The target was Stress-induced protein.

Target sequence: MVGEQLETMDELLKLQAHLEKYQQIEMNEKDTCDKKELHFIRQEIYRTEVALKMLHEKFEEQTNSVIQSFATEKMISNLG

Starting nanobody, numbered sequentially along the chain: QVQLQESGGGLVQAGGSLRLSCAASGTIASAILTGWYRQAPGKERELVAGILRSGHTFYADSVKGRFTISRDNAKNTVYLQMNSLKPEDTAVYYCAVETESPRSPYDYYDYWGQGTQVTVSS

The structures and binding effects here are model predictions, and experiments might show something different.

## A31I

We begin in the binder's CDR1, where A31 had no steady contact with the target. With isoleucine there, the variant was far less likely to bind, by the model, and had no reliable pose. The contacts did not explain so large an effect, and the starting design remained the template.

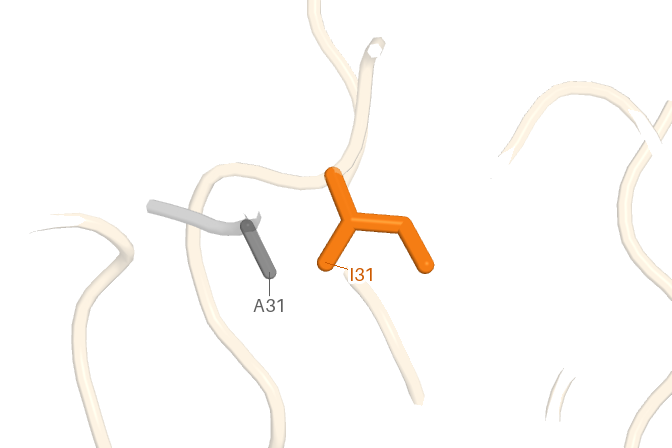
Binder substitution A31I, with the old side chain gray and the new one orange; target residues, blue in these close-ups, are too distant to appear. Here and below, any dashes link polar atoms that lie close in one sampled model; only those that persist from model to model count as bonds in the text.

## R53W and H56N

Both substitutions fell in CDR2. R53 had rested on the target's F40, while H56 hydrogen-bonded to its E29 and E37 and packed against T32, C33 and E37. The calculation strongly disfavored the pair and could not place the binder with confidence. Either a bulky tryptophan or the loss of the histidine could have been responsible.

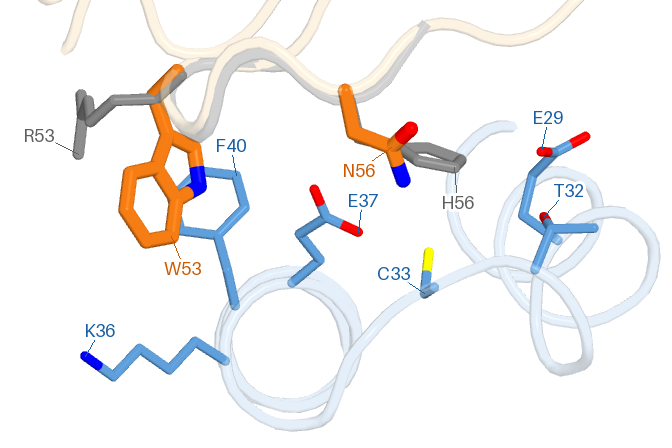
R53W and H56N, superimposed on the template's pose, near target E29, T32, C33, E37 and F40.

## R53S, E98A and Y106R

Here R53, the neighbor of target F40, changed along with two CDR3 residues. E98 had formed a salt bridge with target K21 and a hydrogen bond with Y22, and Y106 had covered target V50, A51 and M54. This variant ranked far worse, with no dependable pose. Alanine cannot make those polar bonds, and arginine is a poor match for a nonpolar patch, but their effects could not be separated.

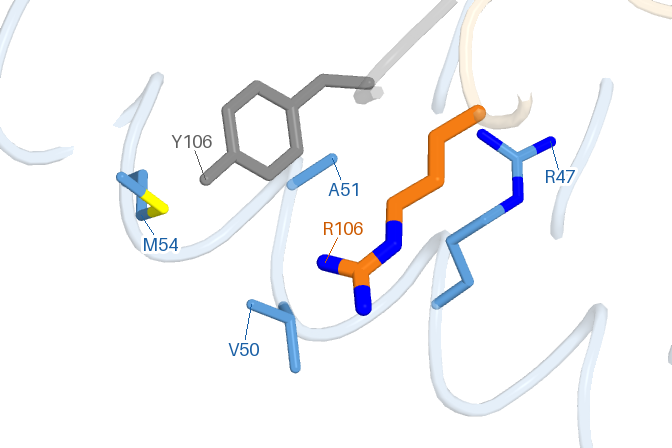
Y106R, superimposed on the template's pose, beside target R47, V50, A51 and M54.

## I32L, Y106L and Y108N

In CDR1, I32 had packed on the target's Y22, F40 and E44. In CDR3, Y106 lay on the nonpolar patch around target V50, and Y108 touched target K14 and H18, with a backbone hydrogen bond to K14.

The prediction came out about level, so the template stayed, although the variant's pose had shifted. L32 lost F40, L106 moved to target E11, K14 and L15, and N108 added hydrogen bonds to target E44 and R47. Binder Y37 lost its bond to target K21. New contacts apparently offset those given up.

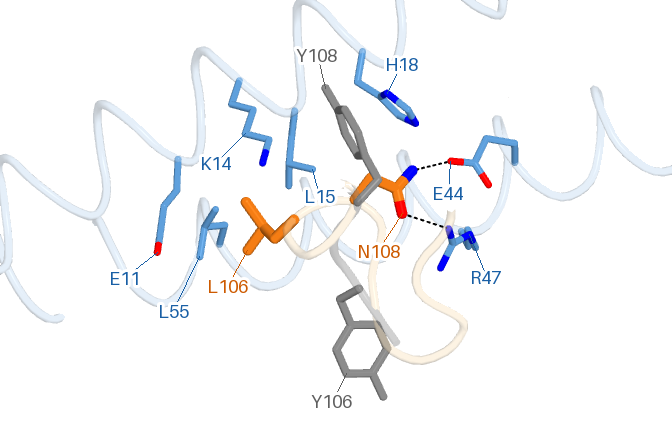
Y106L and Y108N, with the binders superimposed, among target E11, K14, L15, H18, E44 and R47.

## L33F and Y108R

L33, in CDR1, had leaned on target K21, and Y108 on target K14 and H18. Together the substitutions were predicted to impair binding severely, leaving no trustworthy pose. Phenylalanine may have crowded the interface, though the arginine could not be cleared on this evidence.

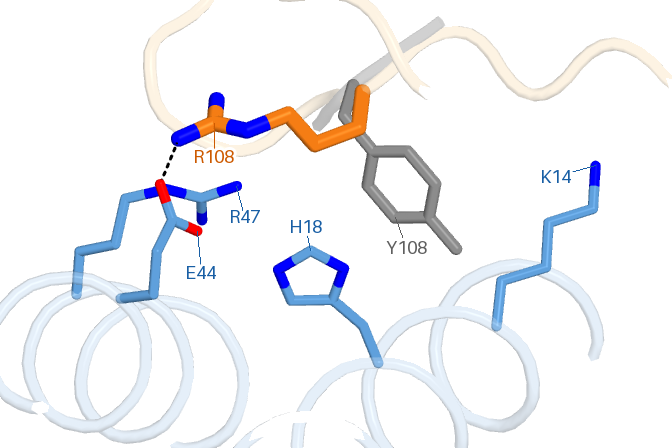
Y108R with target K14, H18, E44 and R47.

## H56N

Now the histidine bonded to target E29 and E37 changed on its own. The variant fell far behind in the prediction, and its placement was uncertain. So H56N was damaging even without R53W. Asparagine can donate hydrogen bonds, but probably lacked the reach and flat ring needed to engage both glutamates while packing on the target's T32 and C33.

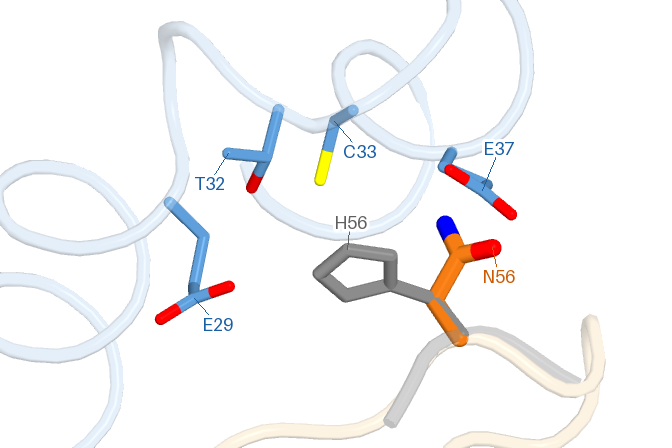
H56N, superimposed on the template's pose, near target E29, T32, C33 and E37.

## L52A

L52, in CDR2, had packed against the target's F40 and I41. The model found the alanine variant much less likely to bind and settled on no convincing pose. A lone methyl group presumably left this hydrophobic surface poorly covered.

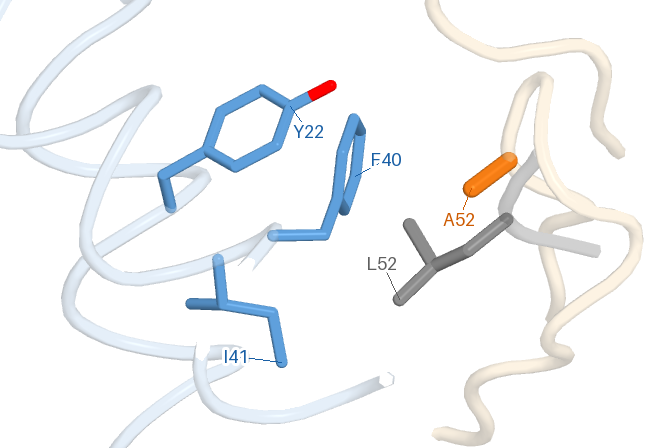
L52A facing target Y22, F40 and I41.

## R53G and R103Y

R53 had lain against target F40, whereas R103, in CDR3, had no steady partner. This pair was favored by the calculation and became the template.

G53 only grazed F40, but the neighboring binder residue S54 now packed on target E37 and F40. Y103 made no steady contact, and Y108 lost its backbone bond to target K14. Glycine may have let CDR2 settle closer, although an indirect contribution from Y103 remained possible.

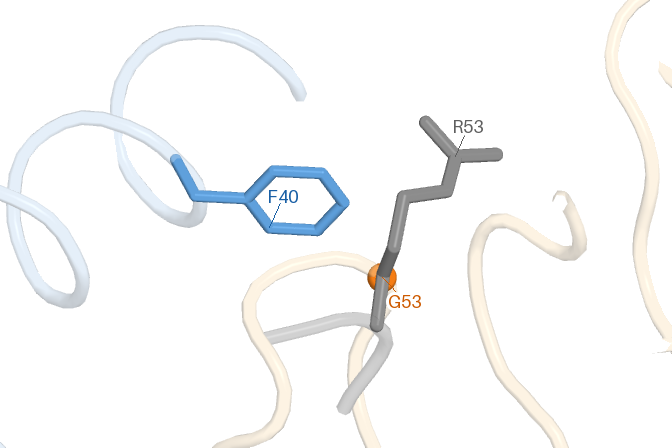
R53G next to target F40.

## G53R and T57R

These CDR2 substitutions restored arginine at 53 and added another at 57, where glycine and threonine had only brushed target F40 and E29, respectively. The variant ranked worse and was set aside. R53 packed on F40 again, while R57 gained no salt bridge with E29. That fitted a preference for glycine at 53, without isolating it.

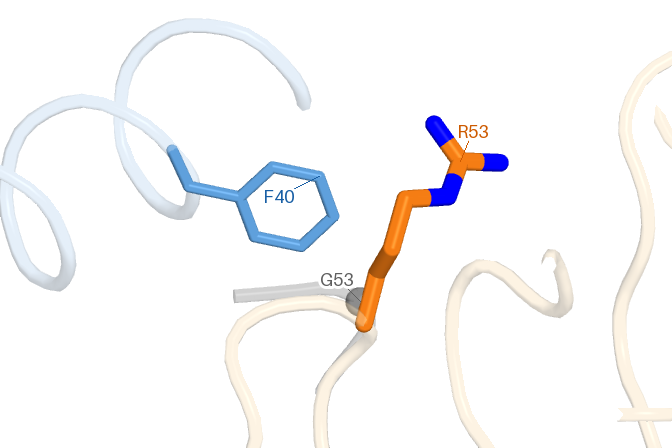
G53R next to target F40.

## A31I with G53 and Y103

A31 still had no steady target contact when isoleucine was tried in the updated template. The substitution was predicted to impair binding greatly. I31 found no partner, binder S54 lost target E37 and F40, and framework residue L47 lost target K21. The extra bulk may have disturbed how the binder sat in this particular background.

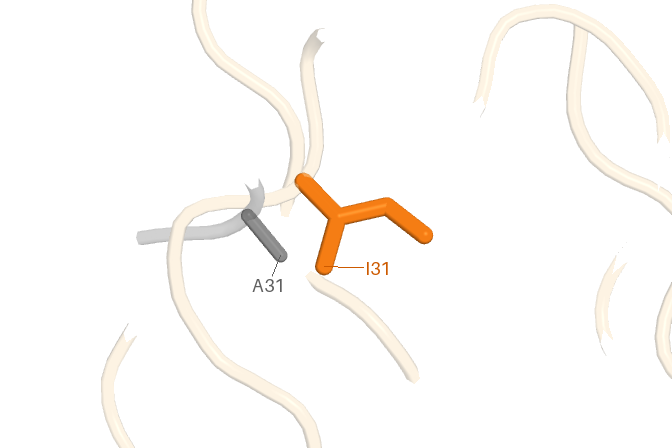
A31I in the superimposed binders, with no target residue near enough to draw.

## Y108R

This time Y108, now packing on target L15 and H18, became arginine with L33 left intact. The variant came out ahead in the prediction and took over as the template.

R108 formed a salt bridge with target E44, despite lying near the like-charged R47. That pairing seemed to outweigh some lost packing, including binder I32 on E44. The result also cast suspicion on L33F in the earlier pair, though the template had changed since.

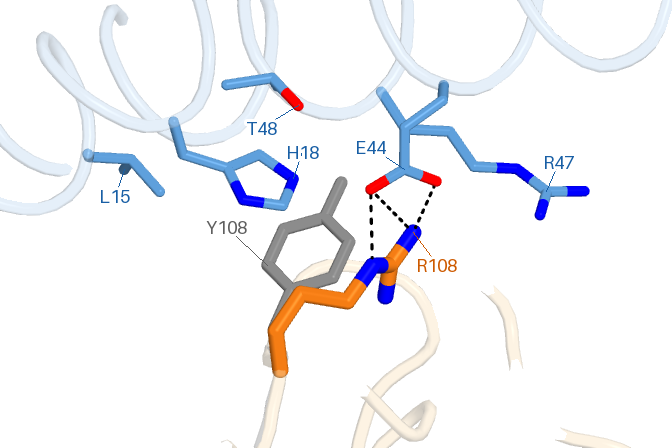
Y108R among target L15, H18, E44, R47 and T48.

## L52I

The leucine on target F40 and I41 was exchanged for its isomer. Modest as that sounds, the variant ranked far worse. I52 touched the same residues, but binder S54 lost its packing on target E37 and F40, and H56 its packing on E29. Branching closer to the backbone probably nudged CDR2 out of position. Taken with L52A, this suggested that both size and shape mattered.

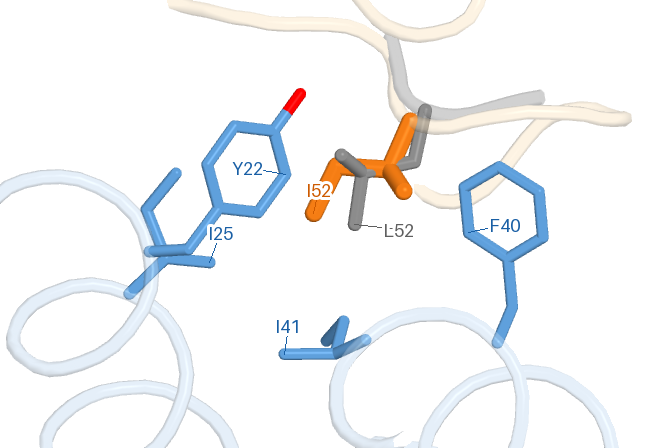
L52I facing target Y22, I25, F40 and I41.

## E100R

E100, in CDR3, had made only glancing contact with target R47. Reversing its charge left predicted binding essentially unchanged, and the template was kept. R100 formed a salt bridge with target E44, close to R47, while binder R108 lost its own. One arginine had apparently just replaced the other at the same glutamate.

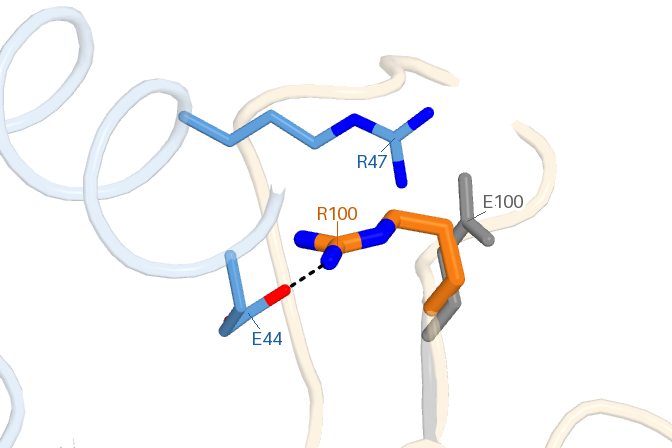
E100R beside target E44 and R47.

## S54H, F58L and R108P

In CDR2, S54 had packed on target E37 and F40, and F58 on target I25 and E29. R108 had held the salt bridge to target E44. The combination was heavily disfavored by the calculation.

H54 and L58 kept the same partners, and P108 touched target L15 and H18. But the E44 bridge was gone, and binder H56 lost its hydrogen bond to E37. A new salt bridge from binder E100 to target R47 evidently did not compensate.

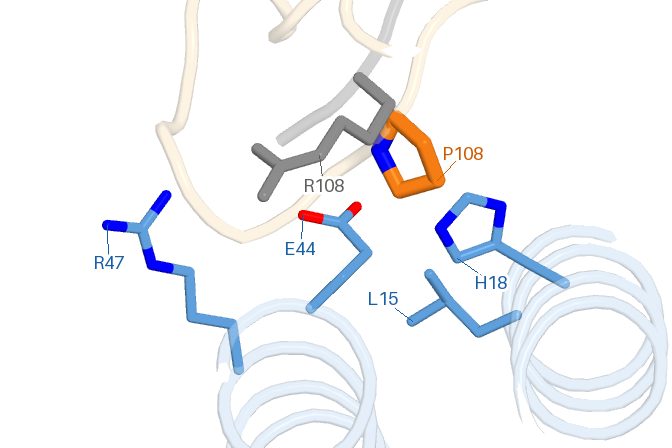
R108P among target L15, H18, E44 and R47.

## G53M and F58K

G53 had scarcely reached target F40, while F58 lay across target I25 and E29. With methionine and lysine in their places, the binder was far less likely to bind, by the model, and no pose was credible. Lysine might have paired with E29, but offered I25 no aromatic face, and methionine put bulk back at 53. Either could have contributed.

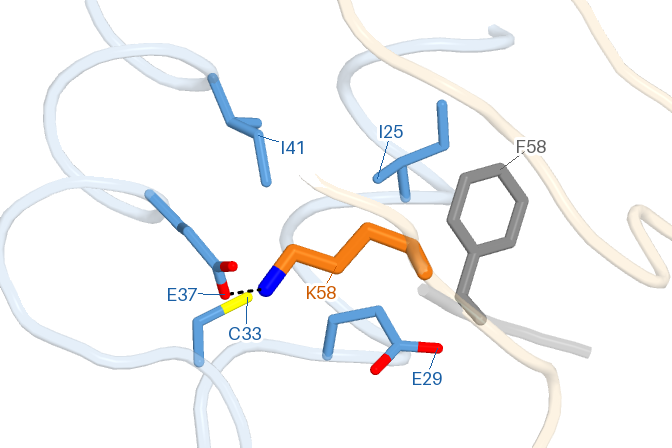
F58K near target I25, E29, C33, E37 and I41.

## A31I, E100R and R108Y

Three familiar positions changed together. A31 had lacked a steady contact, E100 had skimmed target R47, and R108 had paired with target E44. The combination was predicted to improve binding and became the template.

R100 took over the E44 salt bridge, while Y108 packed on target K14, L15 and H18 and hydrogen-bonded to H18. Binder D110 gained a salt bridge with K14, and I32 packed on target Y22 and E44. Plausibly, moving the charge to 100 let CDR3 serve both sites at once. I31 merely brushed target F40, and the contacts did not show why it was now tolerated or whether it helped.

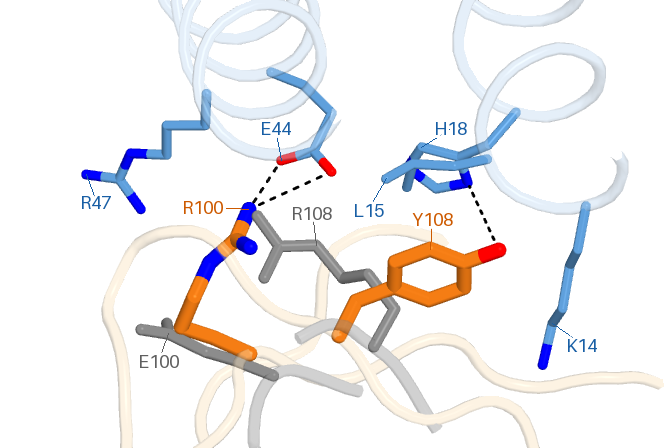
E100R and R108Y with target K14, L15, H18, E44 and R47.

## F58G, Y108I and D110L

F58 had covered target I25 and E29, Y108 had engaged target K14, L15 and H18, and D110 had paired with K14. The variant came out far behind in the prediction, in a different pose. G58 was now faintly touching target M54, I108 retained L15 and H18, and L110 lay on target E44 and R47. Removing both rings and a charge probably cost the binder its former orientation.

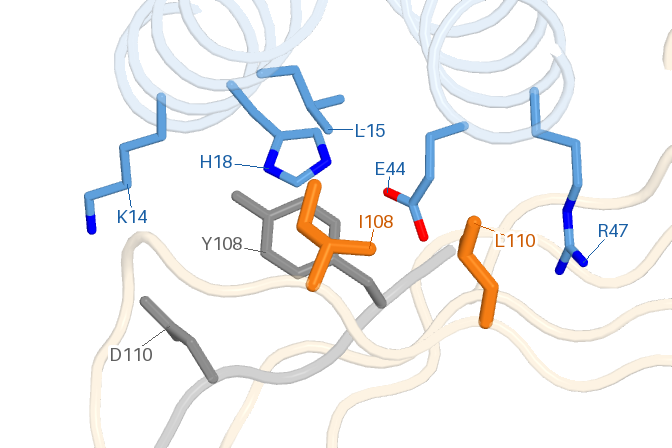
Y108I and D110L with target K14, L15, H18, E44 and R47.

## I31T and Y108G

I31 had only grazed target F40, whereas Y108 sat against target K14, L15 and H18. The calculation disfavored this variant by a wide margin. T31 still grazed F40, but G108 had no steady contact, and binder D107 came near the like-charged target E11. Losing the ring was the likelier cause, though it was not tested alone.

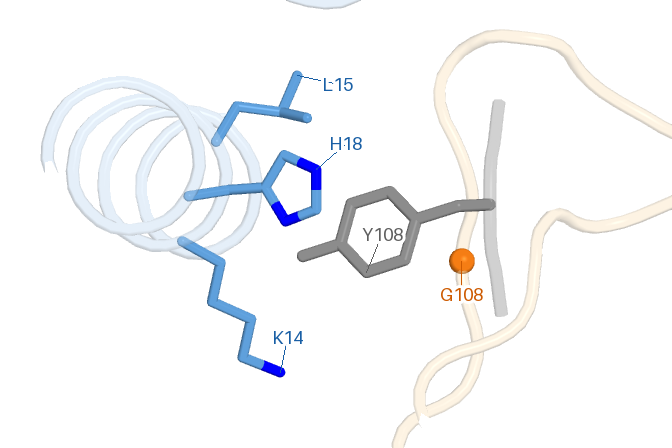
Y108G beside target K14, L15 and H18.

## I32V, L52I and Y108D

I32 had packed on target Y22, F40 and E44, L52 on target F40 and I41, and Y108 on the surface around target H18. This variant ranked much worse. V32 and I52 kept their partners, but D108 found none, and binder S54 again lost F40. L52I had already been costly alone in an earlier template, so the aspartate could not be given all the blame.

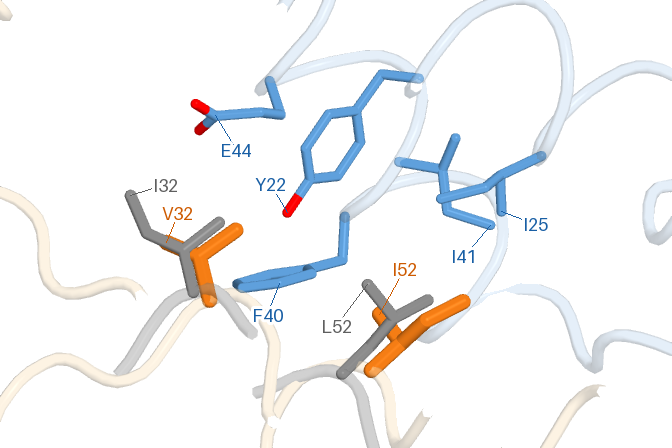
I32V and L52I facing target Y22, I25, F40, I41 and E44.

## What the target wants

The best design overall came from the A31I, E100R and R108Y variant. It differed from the start by A31I, R53G, E100R and R103Y, ranked far better, and had a confidently predicted interface.

Final sequence: QVQLQESGGGLVQAGGSLRLSCAASGTIASIILTGWYRQAPGKERELVAGILGSGHTFYADSVKGRFTISRDNAKNTVYLQMNSLKPEDTAVYYCAVETRSPYSPYDYYDYWGQGTQVTVSS

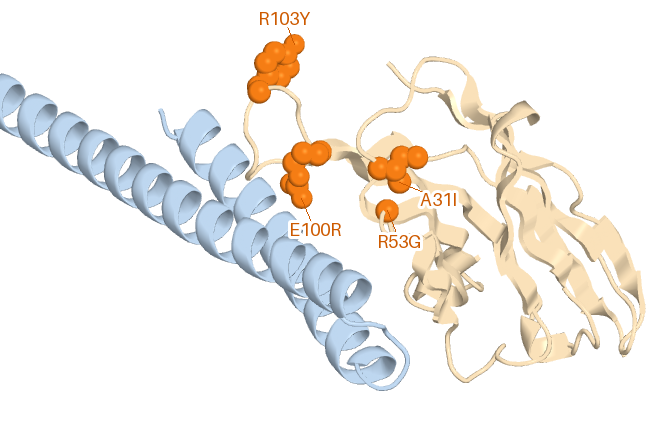
The final complex, with the target pale blue, the binder pale orange and side chains that differ from the start as orange spheres.

In CDR2, the predictions favored leucine at 52 against target F40 and I41, and histidine at 56 between target E29 and E37. Single substitutions supported both choices. Less directly, they favored small residues at 53 and 54 and phenylalanine at 58 over target I25.

In CDR3, they favored one arginine paired with target E44, best supplied from 100, with tyrosine at 108 against target K14, L15 and H18. The best design also set acidic E98 and D110 against target K21 and K14, Y106 on target V50 and M54, and CDR1's I32 and L33 on target Y22, though none of these binder residues was changed alone.

The predictions argued against shortening or reshaping L52, replacing H56 with asparagine, and adding a second arginine for the same glutamate. Variants that stripped 108 to glycine or aspartate, or removed the ring at 58, also fared poorly, always alongside other changes. And isoleucine at 31, costly twice alone yet present in the best design, was favored only in company, so a substitution needs judging again whenever its surroundings change.